A Minibinder Against a Rotifer Gag Domain Protein

The target is a retrotransposon gag domain-containing protein from Bdelloidea, a group of rotifers, and the sequence used may be one domain of it.

Target sequence: MQEMEMNSMEIRQLHLSRKEVMKKISELSGESNETDIDEWLFGLNNLFSLMKLKDETKILEIMSKLTGPALRWYQENLRSFINWNDAEKALRDRFKEFRSD

Starting binder, 93 residues: SEEEEEEKAEQDLKFIKFLVPIIRQFLEELRETDDREEKEDLIAVIRFLVRIAKALLAKVSPSGEPEEEIEEFYEFLAEAEEEVEEAEEELEQ

Here is the predicted structure of the unmutated complex.
């Protein structure tokens, strides 16, 4: 993967704007069948990569986009996530059955 | 491989489509705000996201994809850059 070059000021500015960018991302509740979990995670993964977030931060940040049953489920499993890959897999497994794909 | 290049171009285009509504929402906020600090923050984040989208679009463009959609992305990004420059000029008055 060819990493896009960013200077330290751009990285700092994106970190400062992280909460605002996250507000623009759709929420996942587990009550709606309109969200494609694979597409949702695709966008988030690319954003996390641009912001150079550490796994621990990714695991916590995505919680701001979870509501209702999805949030409760995620919080119940939070301690089992060692890295972002664990959380991502759990999210796909939990919500992929909701849609045929 | 040729298959890998097509998949990468499709993923890049998909991410551009993901970024566009985010940029659009920030532009709407930029138009509505009178707060200098908020304007500065919005200018910076929009400028960065536009730069990323343009870089991705340049990688997709040489692949021979439909020109109309790609042209629409370039036009949108150019308009976003103009709005950011105008807002920045207002801050410097």
């Amino acid at each position: 993967m060819q990493e896009m070059e960013m200077n330290s000021m751009e990285i700092r500015q994106l970190h400062l704007s992280r909460k605002e960018v996250m507000k623009k991302i759709s929420e996942l509740s587990g009550e709606s069948n309109e969200t494609d979990i694979d597409e949702w995670l695709f966008g988030l993964n690319n954003l996390f990569s641009l912001m150079k977030l550490k796994d621990e931060t990714k695991i916590l940040e995505i919680m701001s986009k979870l509501t209702g049953p999805a949030l409760r489920w995620y919080q119940e499993n939070l301690r089992s996530f060692i890295n972002w890959n664990d959380a991502e897999k759990a999210l796909r497994d939990r919500f992929k059955e909701f849609r045929s794909d | 491989s040729e298959e890998e290049e097509e998949e990468k171009a499709e993923q890049d285009l998909k991410f551009i489509k993901f970024l566009v509504p985010i940029i659009r929402q920030f532009l709407e906020e930029l138009r509505e705000t009178d707060d200098r600090e908020e304007k500065e923050d919005l200018i910076a984040v929009i400028r960065f996201l536009v730069r990323i989208a343009k870089a991705l679009l340049a990688k997709v463009s040489p692949s021979g994809e439909p020109e109309e959609e790609i042209e629409e992305f370039y036009e949108f990004l150019a308009e976003a850059e103009e709005e950011v420059e105008e807002a920045e000029e207002e801050l410097e008055q």

The site is mostly helical. It combines nonpolar target residues, including L14, V21, I25, F42, L47 and L50, with charged ones such as E10, E20, K24 and E39, and it extends into a loop near the N-terminus. The binder faces it with two helices. All structures and binding outcomes here are computed, and none has experimental backing. Each step mutates the best design so far, initially the starting binder.

1. K14N and F18L alter the binder's first helix, where K14 rests on target F42 and F18 lies against target I25, G43 and L47. Think of the pair as a large downgrade to predicted binding. No reliable placement emerges for the variant, and it is dropped. Both side chains become shorter, so lost nonpolar contact is a plausible cause.

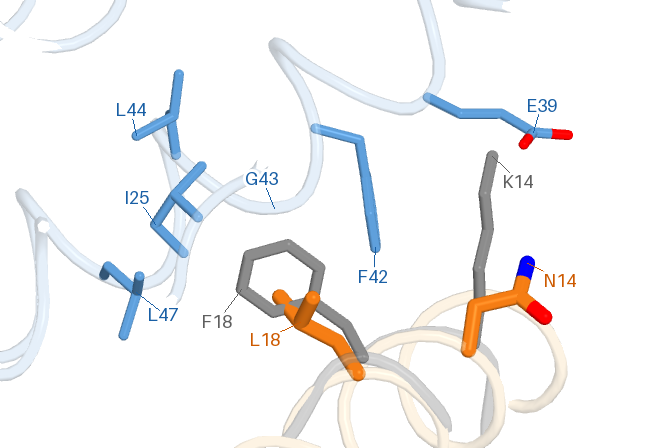
K14N and F18L overlaid on the earlier pose near target I25, F42, G43 and L47, with old side chains gray, new ones orange and target residues blue. Only one of the repeated predictions is pictured each time, with dashes for its possible hydrogen bonds; the description keeps to bonds found in a majority of the models.

2. F15H accompanies F18L. The binder's F15 sits among target F42, N46, L47 and L50, beside the patch that F18 covers. Together the mutations sharply weaken predicted affinity, leaving the binding geometry uncertain. Histidine is more polar than phenylalanine and leucine is smaller, so either may suit this largely nonpolar surface less well.

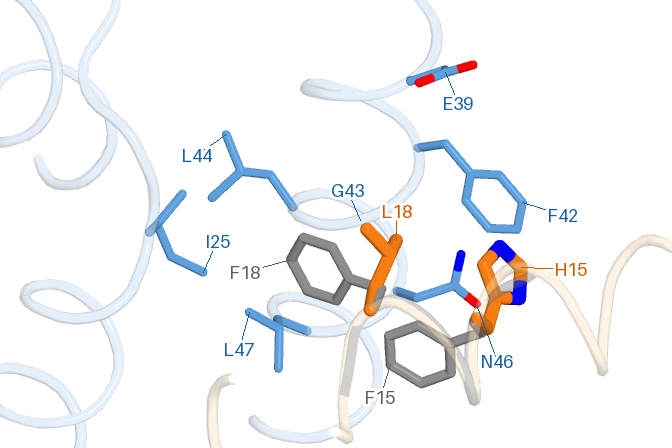
F15H and F18L overlaid on the earlier pose, with target I25, F42, G43, N46 and L47.

3. F15Y adds a hydroxyl to the ring near target L47 and L50, while D41L replaces a second-helix residue that only grazes target Q13. What the variant does to modelled binding is reduce it greatly, and no dependable pose remains. A hydroxyl could be hard to accommodate beside leucines, though D41L may share the blame.

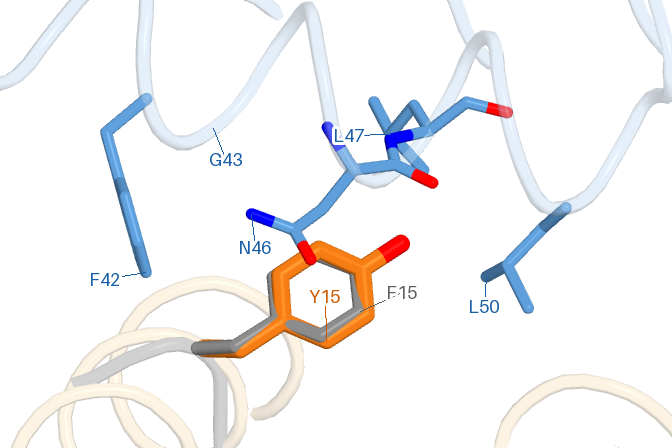
F15Y overlaid on the earlier pose, with target F42, N46, L47 and L50.

4. E29Y removes a binder glutamate that forms a salt bridge with target K24 but lies near the like charge of target E20. I52L reshapes a side chain touching target M4 and L50. Versus the best design so far, this variant is predicted to be much the weaker binder. Its position on the target is unresolved. Tyrosine cannot keep the salt bridge, which may matter, as may the altered branching at 52.

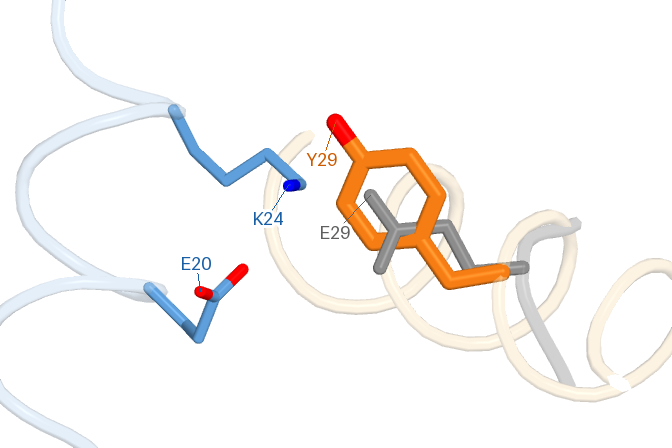
E29Y overlaid on the earlier pose, with target E20 and K24.

5. F18W enlarges the ring over target I25, G43 and L47, and F26A removes the ring lying along target E20, V21 and K24. The binder with both is a weaker hit in the prediction, and its pose is again doubtful. Crowding at 18 or a gap at 26 could account for the loss.

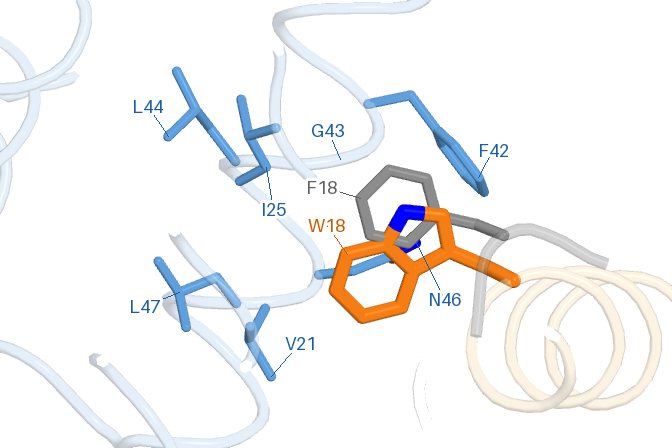
F18W with target V21, I25, G43 and L47.

6. F15M and F18L give aliphatic side chains to the binder positions covering target I25, F42, G43, N46, L47 and L50. The variant may well bind far less tightly, according to the model, which cannot place it with confidence. Both replacements are hydrophobic, suggesting that this patch needs the size or flat shape of a ring as well.

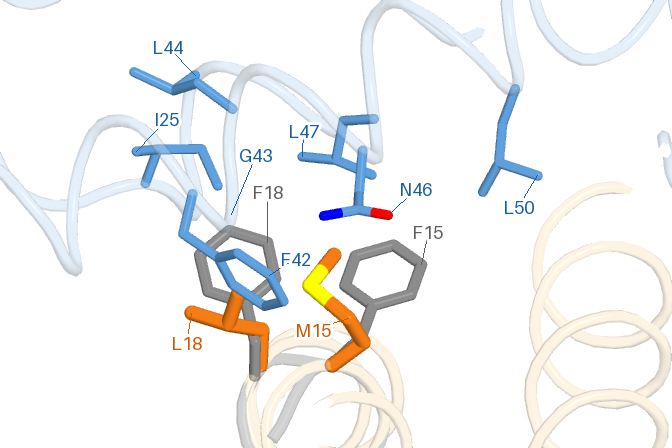
F15M and F18L overlaid on the earlier pose, with target I25, F42, G43, L47 and L50.

7. F18H changes the ring beside target I25, G43 and L47, and F48M replaces a second-helix ring touching target M6, E10 and L14. Think of these as a severe downgrade to computed binding. No trustworthy complex results. Histidine's polarity may be unwelcome at 18, but the two effects cannot be separated. The starting binder remains the best design so far.

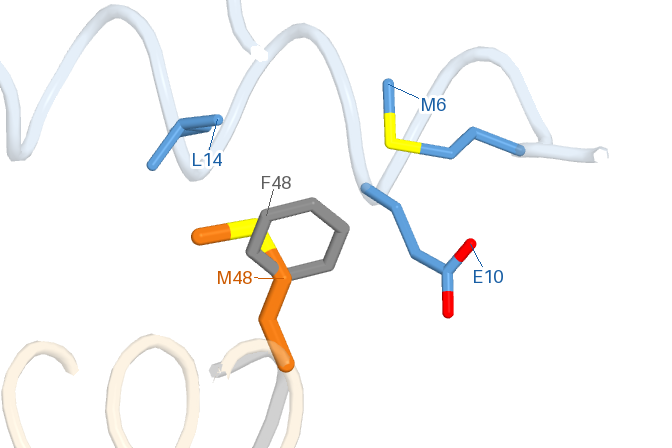
F48M overlaid on the earlier pose, with target M6, E10 and L14.

8. D12N neutralizes a binder residue with no lasting target contact, and K14R replaces the lysine on target F42. The pair improves predicted affinity and is carried forward. R14 keeps the contact with F42 and adds a salt bridge to target E39, although binder F15 loses touch with F42. N12 makes no steady contact. Arginine's reach and broad charged tip offer a likely explanation, but neither mutation is tested alone.

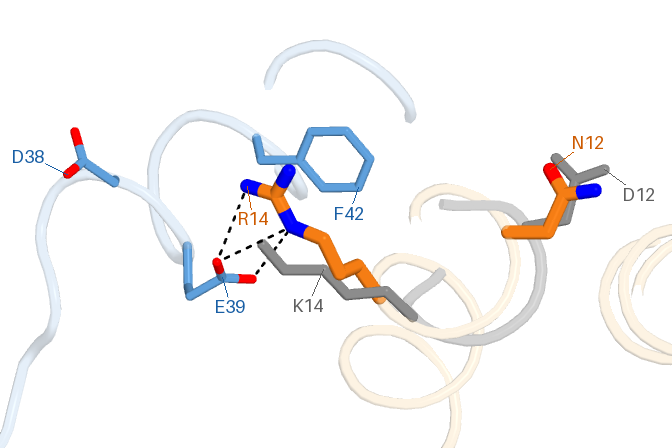
K14R and D12N with target D38, E39 and F42.

9. F26Y adds a hydroxyl to the ring along target E20, V21 and K24, and E29D shortens the acid paired with K24. What this does to predicted binding is reduce it steeply, so the variant is discarded. Y26 keeps the old contacts and adds hydrogen bonds to the backbone of target E20 and V21, while D29 retains the salt bridge. These contacts do not explain the loss.

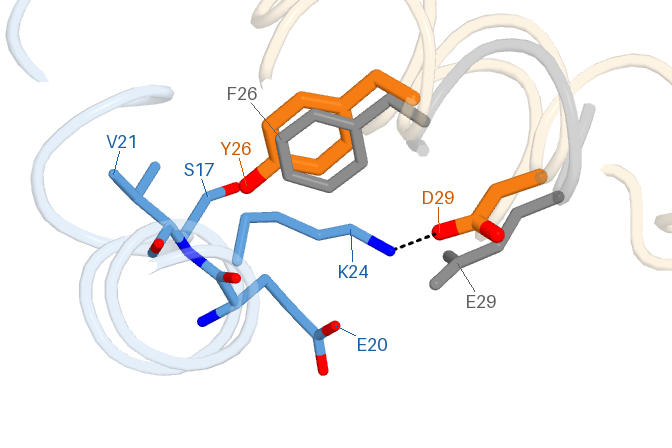
F26Y and E29D with target S17, E20, V21 and K24.

10. R14N replaces the binder arginine that engages target E39 and F42, and F15V replaces the ring now against target G43, N46 and L50. Versus the best design so far, the variant is expected to be a far weaker binder. It has no convincing pose. Asparagine lacks the charge and reach of arginine, and valine probably covers too little of the surface beneath F15.

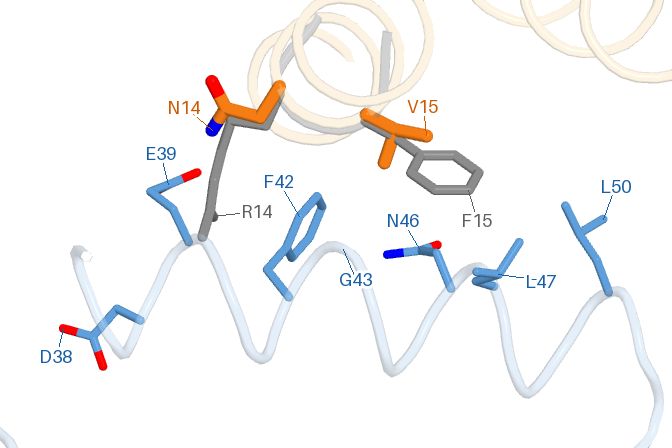
R14N and F15V overlaid on the earlier pose, with target E39, F42, G43, N46 and L50.

11. Q11N shortens a binder residue touching target F42, and A55R lengthens one that at this stage has no steady contact. The binder with both is a stronger predicted hit and becomes the best design so far. N11 still touches F42. R55 lies against target M4, hydrogen bonds to the backbone of target E5 and forms a salt bridge with target E10. Meanwhile binder R51 loses its own bond to E5, and binder I52 leaves target L50. The gain plausibly comes from arginine bridging the target's loop and helix, though Q11N may contribute.

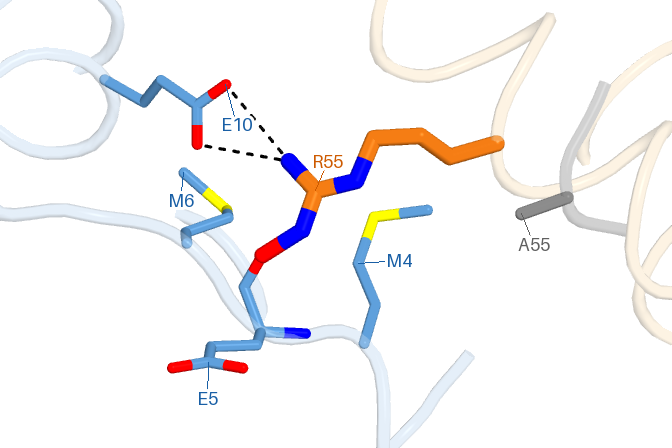
A55R with target M4, E5, M6 and E10.

12. E29D again shortens the acid near target E20 and K24, this time with F48L, at a ring now touching target M6, E10, Q13 and L14. The variant may well bind more tightly, by the model's estimate, and both mutations are kept. D29 holds the salt bridge to K24 without the close approach to E20. L48 keeps E10, Q13 and L14 but gives up M6. Elsewhere, binder I22 gains target I25, binder I52 regains target L50, and binder F15 loses a contact with target M1. Less repulsion and a better-seated helix could each help. Since D29 is tolerated here, F26Y becomes the likelier culprit in step 9.

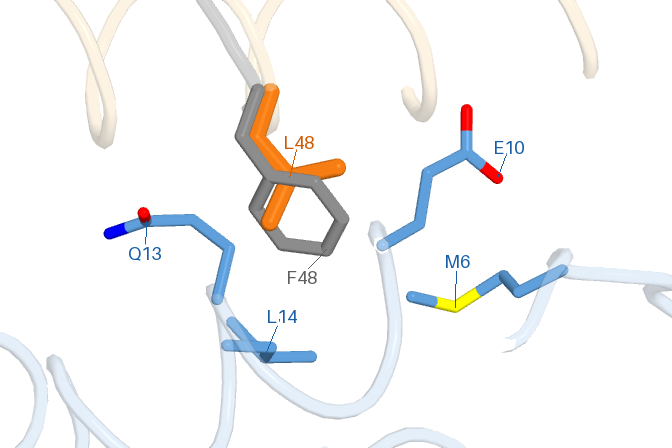
F48L with target M6, E10, Q13 and L14.

13. D41L changes a binder residue with no stable contact, and R51K replaces an arginine that lies against target E10 and pairs with its charge. Think of the pair as neutral for predicted binding; it is not adopted. L41 finds no steady partner, and K51 keeps the salt bridge with less surface contact. The positive charge seems to be what counts at 51.

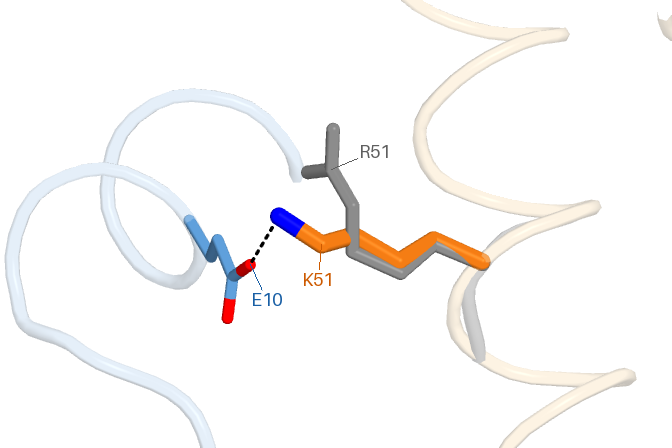
R51K with target E10.

14. R14I replaces the arginine at target E39 and F42, while I22M changes a binder side chain touching target V21, K24 and I25. The mutations weaken predicted affinity and are set aside. M22 keeps the same partners, and I14 still touches F42 but cannot pair with E39. The missing salt bridge is the more evident cause, in keeping with step 8, though methionine may also fit less well.

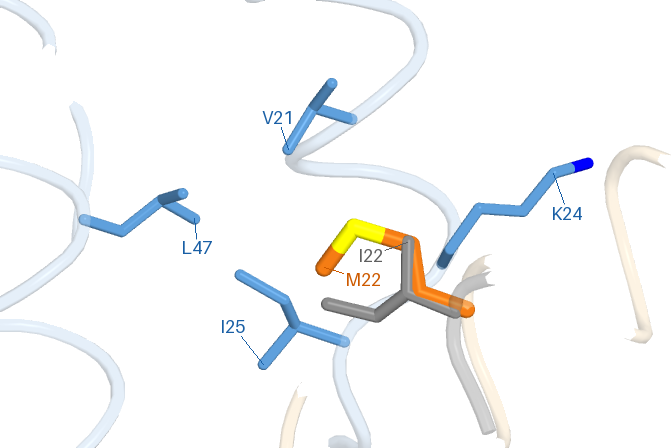
I22M with target V21, K24, I25 and L47.

15. D41L, at a position still without steady contact, joins V45T, at a valine resting on target S17. What they do to computed binding is essentially nothing, and neither is retained. L41 brushes target Q13, L16, S17 and E20, and T45 adds a hydrogen bond to S17. However, binder I22 loses target I25, and binder R55 loses its bond to the target E5 backbone. Gains and losses may cancel.

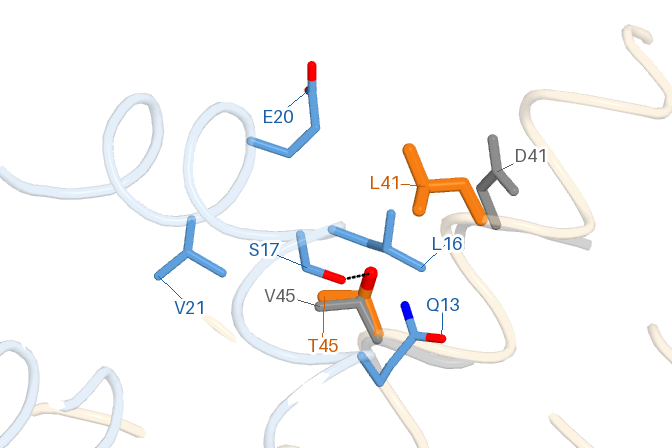
V45T and D41L with target Q13, L16, S17 and E20.

16. F18L replaces the ring now covering target I25, G43 and L44, and D29Q removes the charge paired with target K24. Versus the best design so far, this is predicted to be a much weaker binder, and it is dropped. L18 no longer reaches L44, and Q29 offers K24 a hydrogen bond in place of the salt bridge. Binder F15 also loses target G43, binder I22 loses target I25, and binder Q25 loses its hydrogen bond to the K24 backbone. The first helix appears to loosen along its length, and either mutation could be responsible.

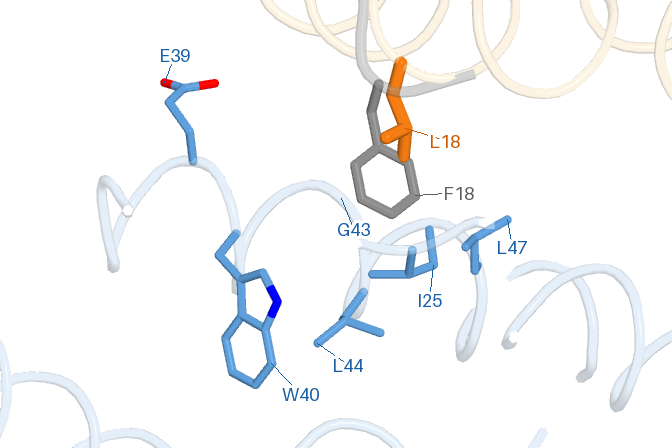
F18L with target I25, G43, L44 and L47.

17. D41L is now combined with K59Q. Binder D41 has no regular partner, whereas K59 hydrogen bonds to the backbone of target E3. The binder with these mutations is a comparable hit in the prediction, so the best design so far stands. Neither new side chain holds a contact, suggesting that the bond to E3, at the edge of the site, is worth little.

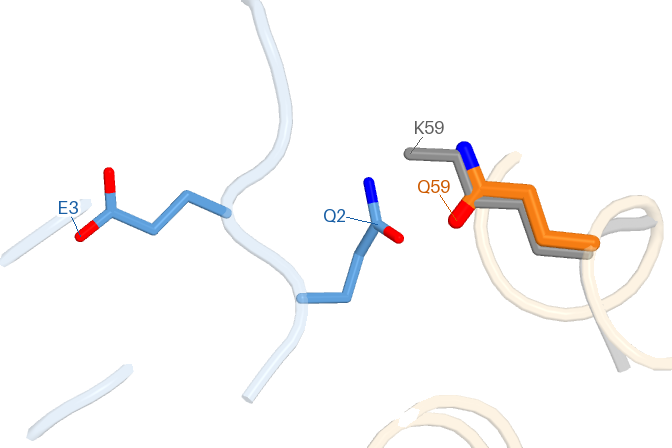
K59Q with target Q2 and E3.

18. K8G removes a binder side chain that skims target Q2, and V45T revisits the valine on target S17. In the model, the variant may well bind about as tightly as before, and it is not kept. G8 makes no steady contact, T45 again touches and hydrogen bonds to S17, and binder F15 picks up target M1. The new hydrogen bond may only repay the cost of taking a hydroxyl out of water.

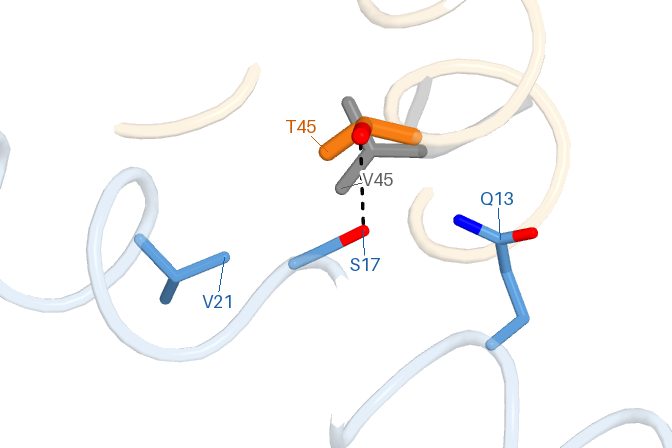
V45T with target Q13, S17 and V21.

19. A44M extends a binder residue that just reaches target Q13, and K59Q again replaces the lysine bonded to the target E3 backbone. Think of them as neutral for expected binding; they are not carried forward. M44 makes fuller contact with Q13, while Q59 loses the bond to E3. Both changes seem peripheral, although small opposing effects cannot be excluded.

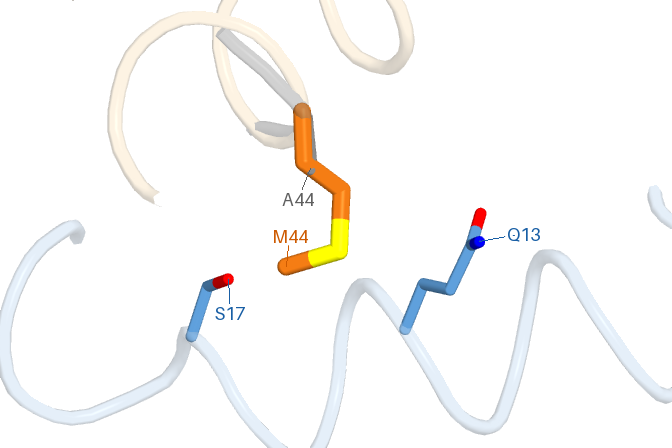
A44M with target Q13 and S17.

The best design overall is the one from step 12, carrying Q11N, D12N, K14R, E29D, F48L and A55R. Its interface is modelled with confidence, and its predicted binding is far better than that of the starting binder.

Final sequence: SEEEEEEKAENNLRFIKFLVPIIRQFLEDLRETDDREEKEDLIAVIRLLVRIAKRLLAKVSPSGEPEEEIEEFYEFLAEAEEEVEEAEEELEQ

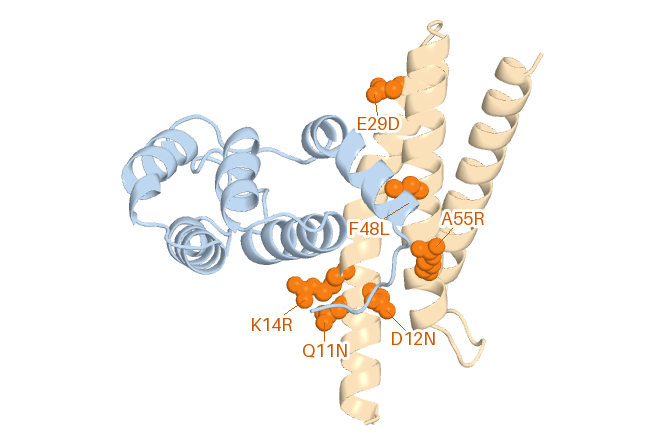
The final complex, with the target pale blue, the binder pale orange and the side chains that differ from the start as orange spheres.

Because the mutations come in pairs, the preference at any one position is an inference. On the binder's first helix, the predictions favor three phenylalanines: F15 against target G43, N46 and L50, F18 against target I25, G43 and L44, and F26 along target E20, V21 and K24. Every variant that changes one of them fares worse, whether the replacement is smaller, larger or more polar. Around these rings, the predictions favor arginine at binder position 14, reaching target E39 and F42, and a short acid at 29 that pairs with target K24 while staying clear of target E20.

On the second helix, they favor arginine at 55 and either arginine or lysine at 51, both facing target E10. Leucine suffices at 48 beside target L14, and isoleucine at 52 covers target M6 and L50. Binder positions 8, 41, 44, 45 and 59 accept the changes tried with no net predicted gain. The changes to avoid are replacing the first-helix phenylalanines, removing the charge at 14 or 29, and adding hydroxyls on the assumption that more hydrogen bonds must help.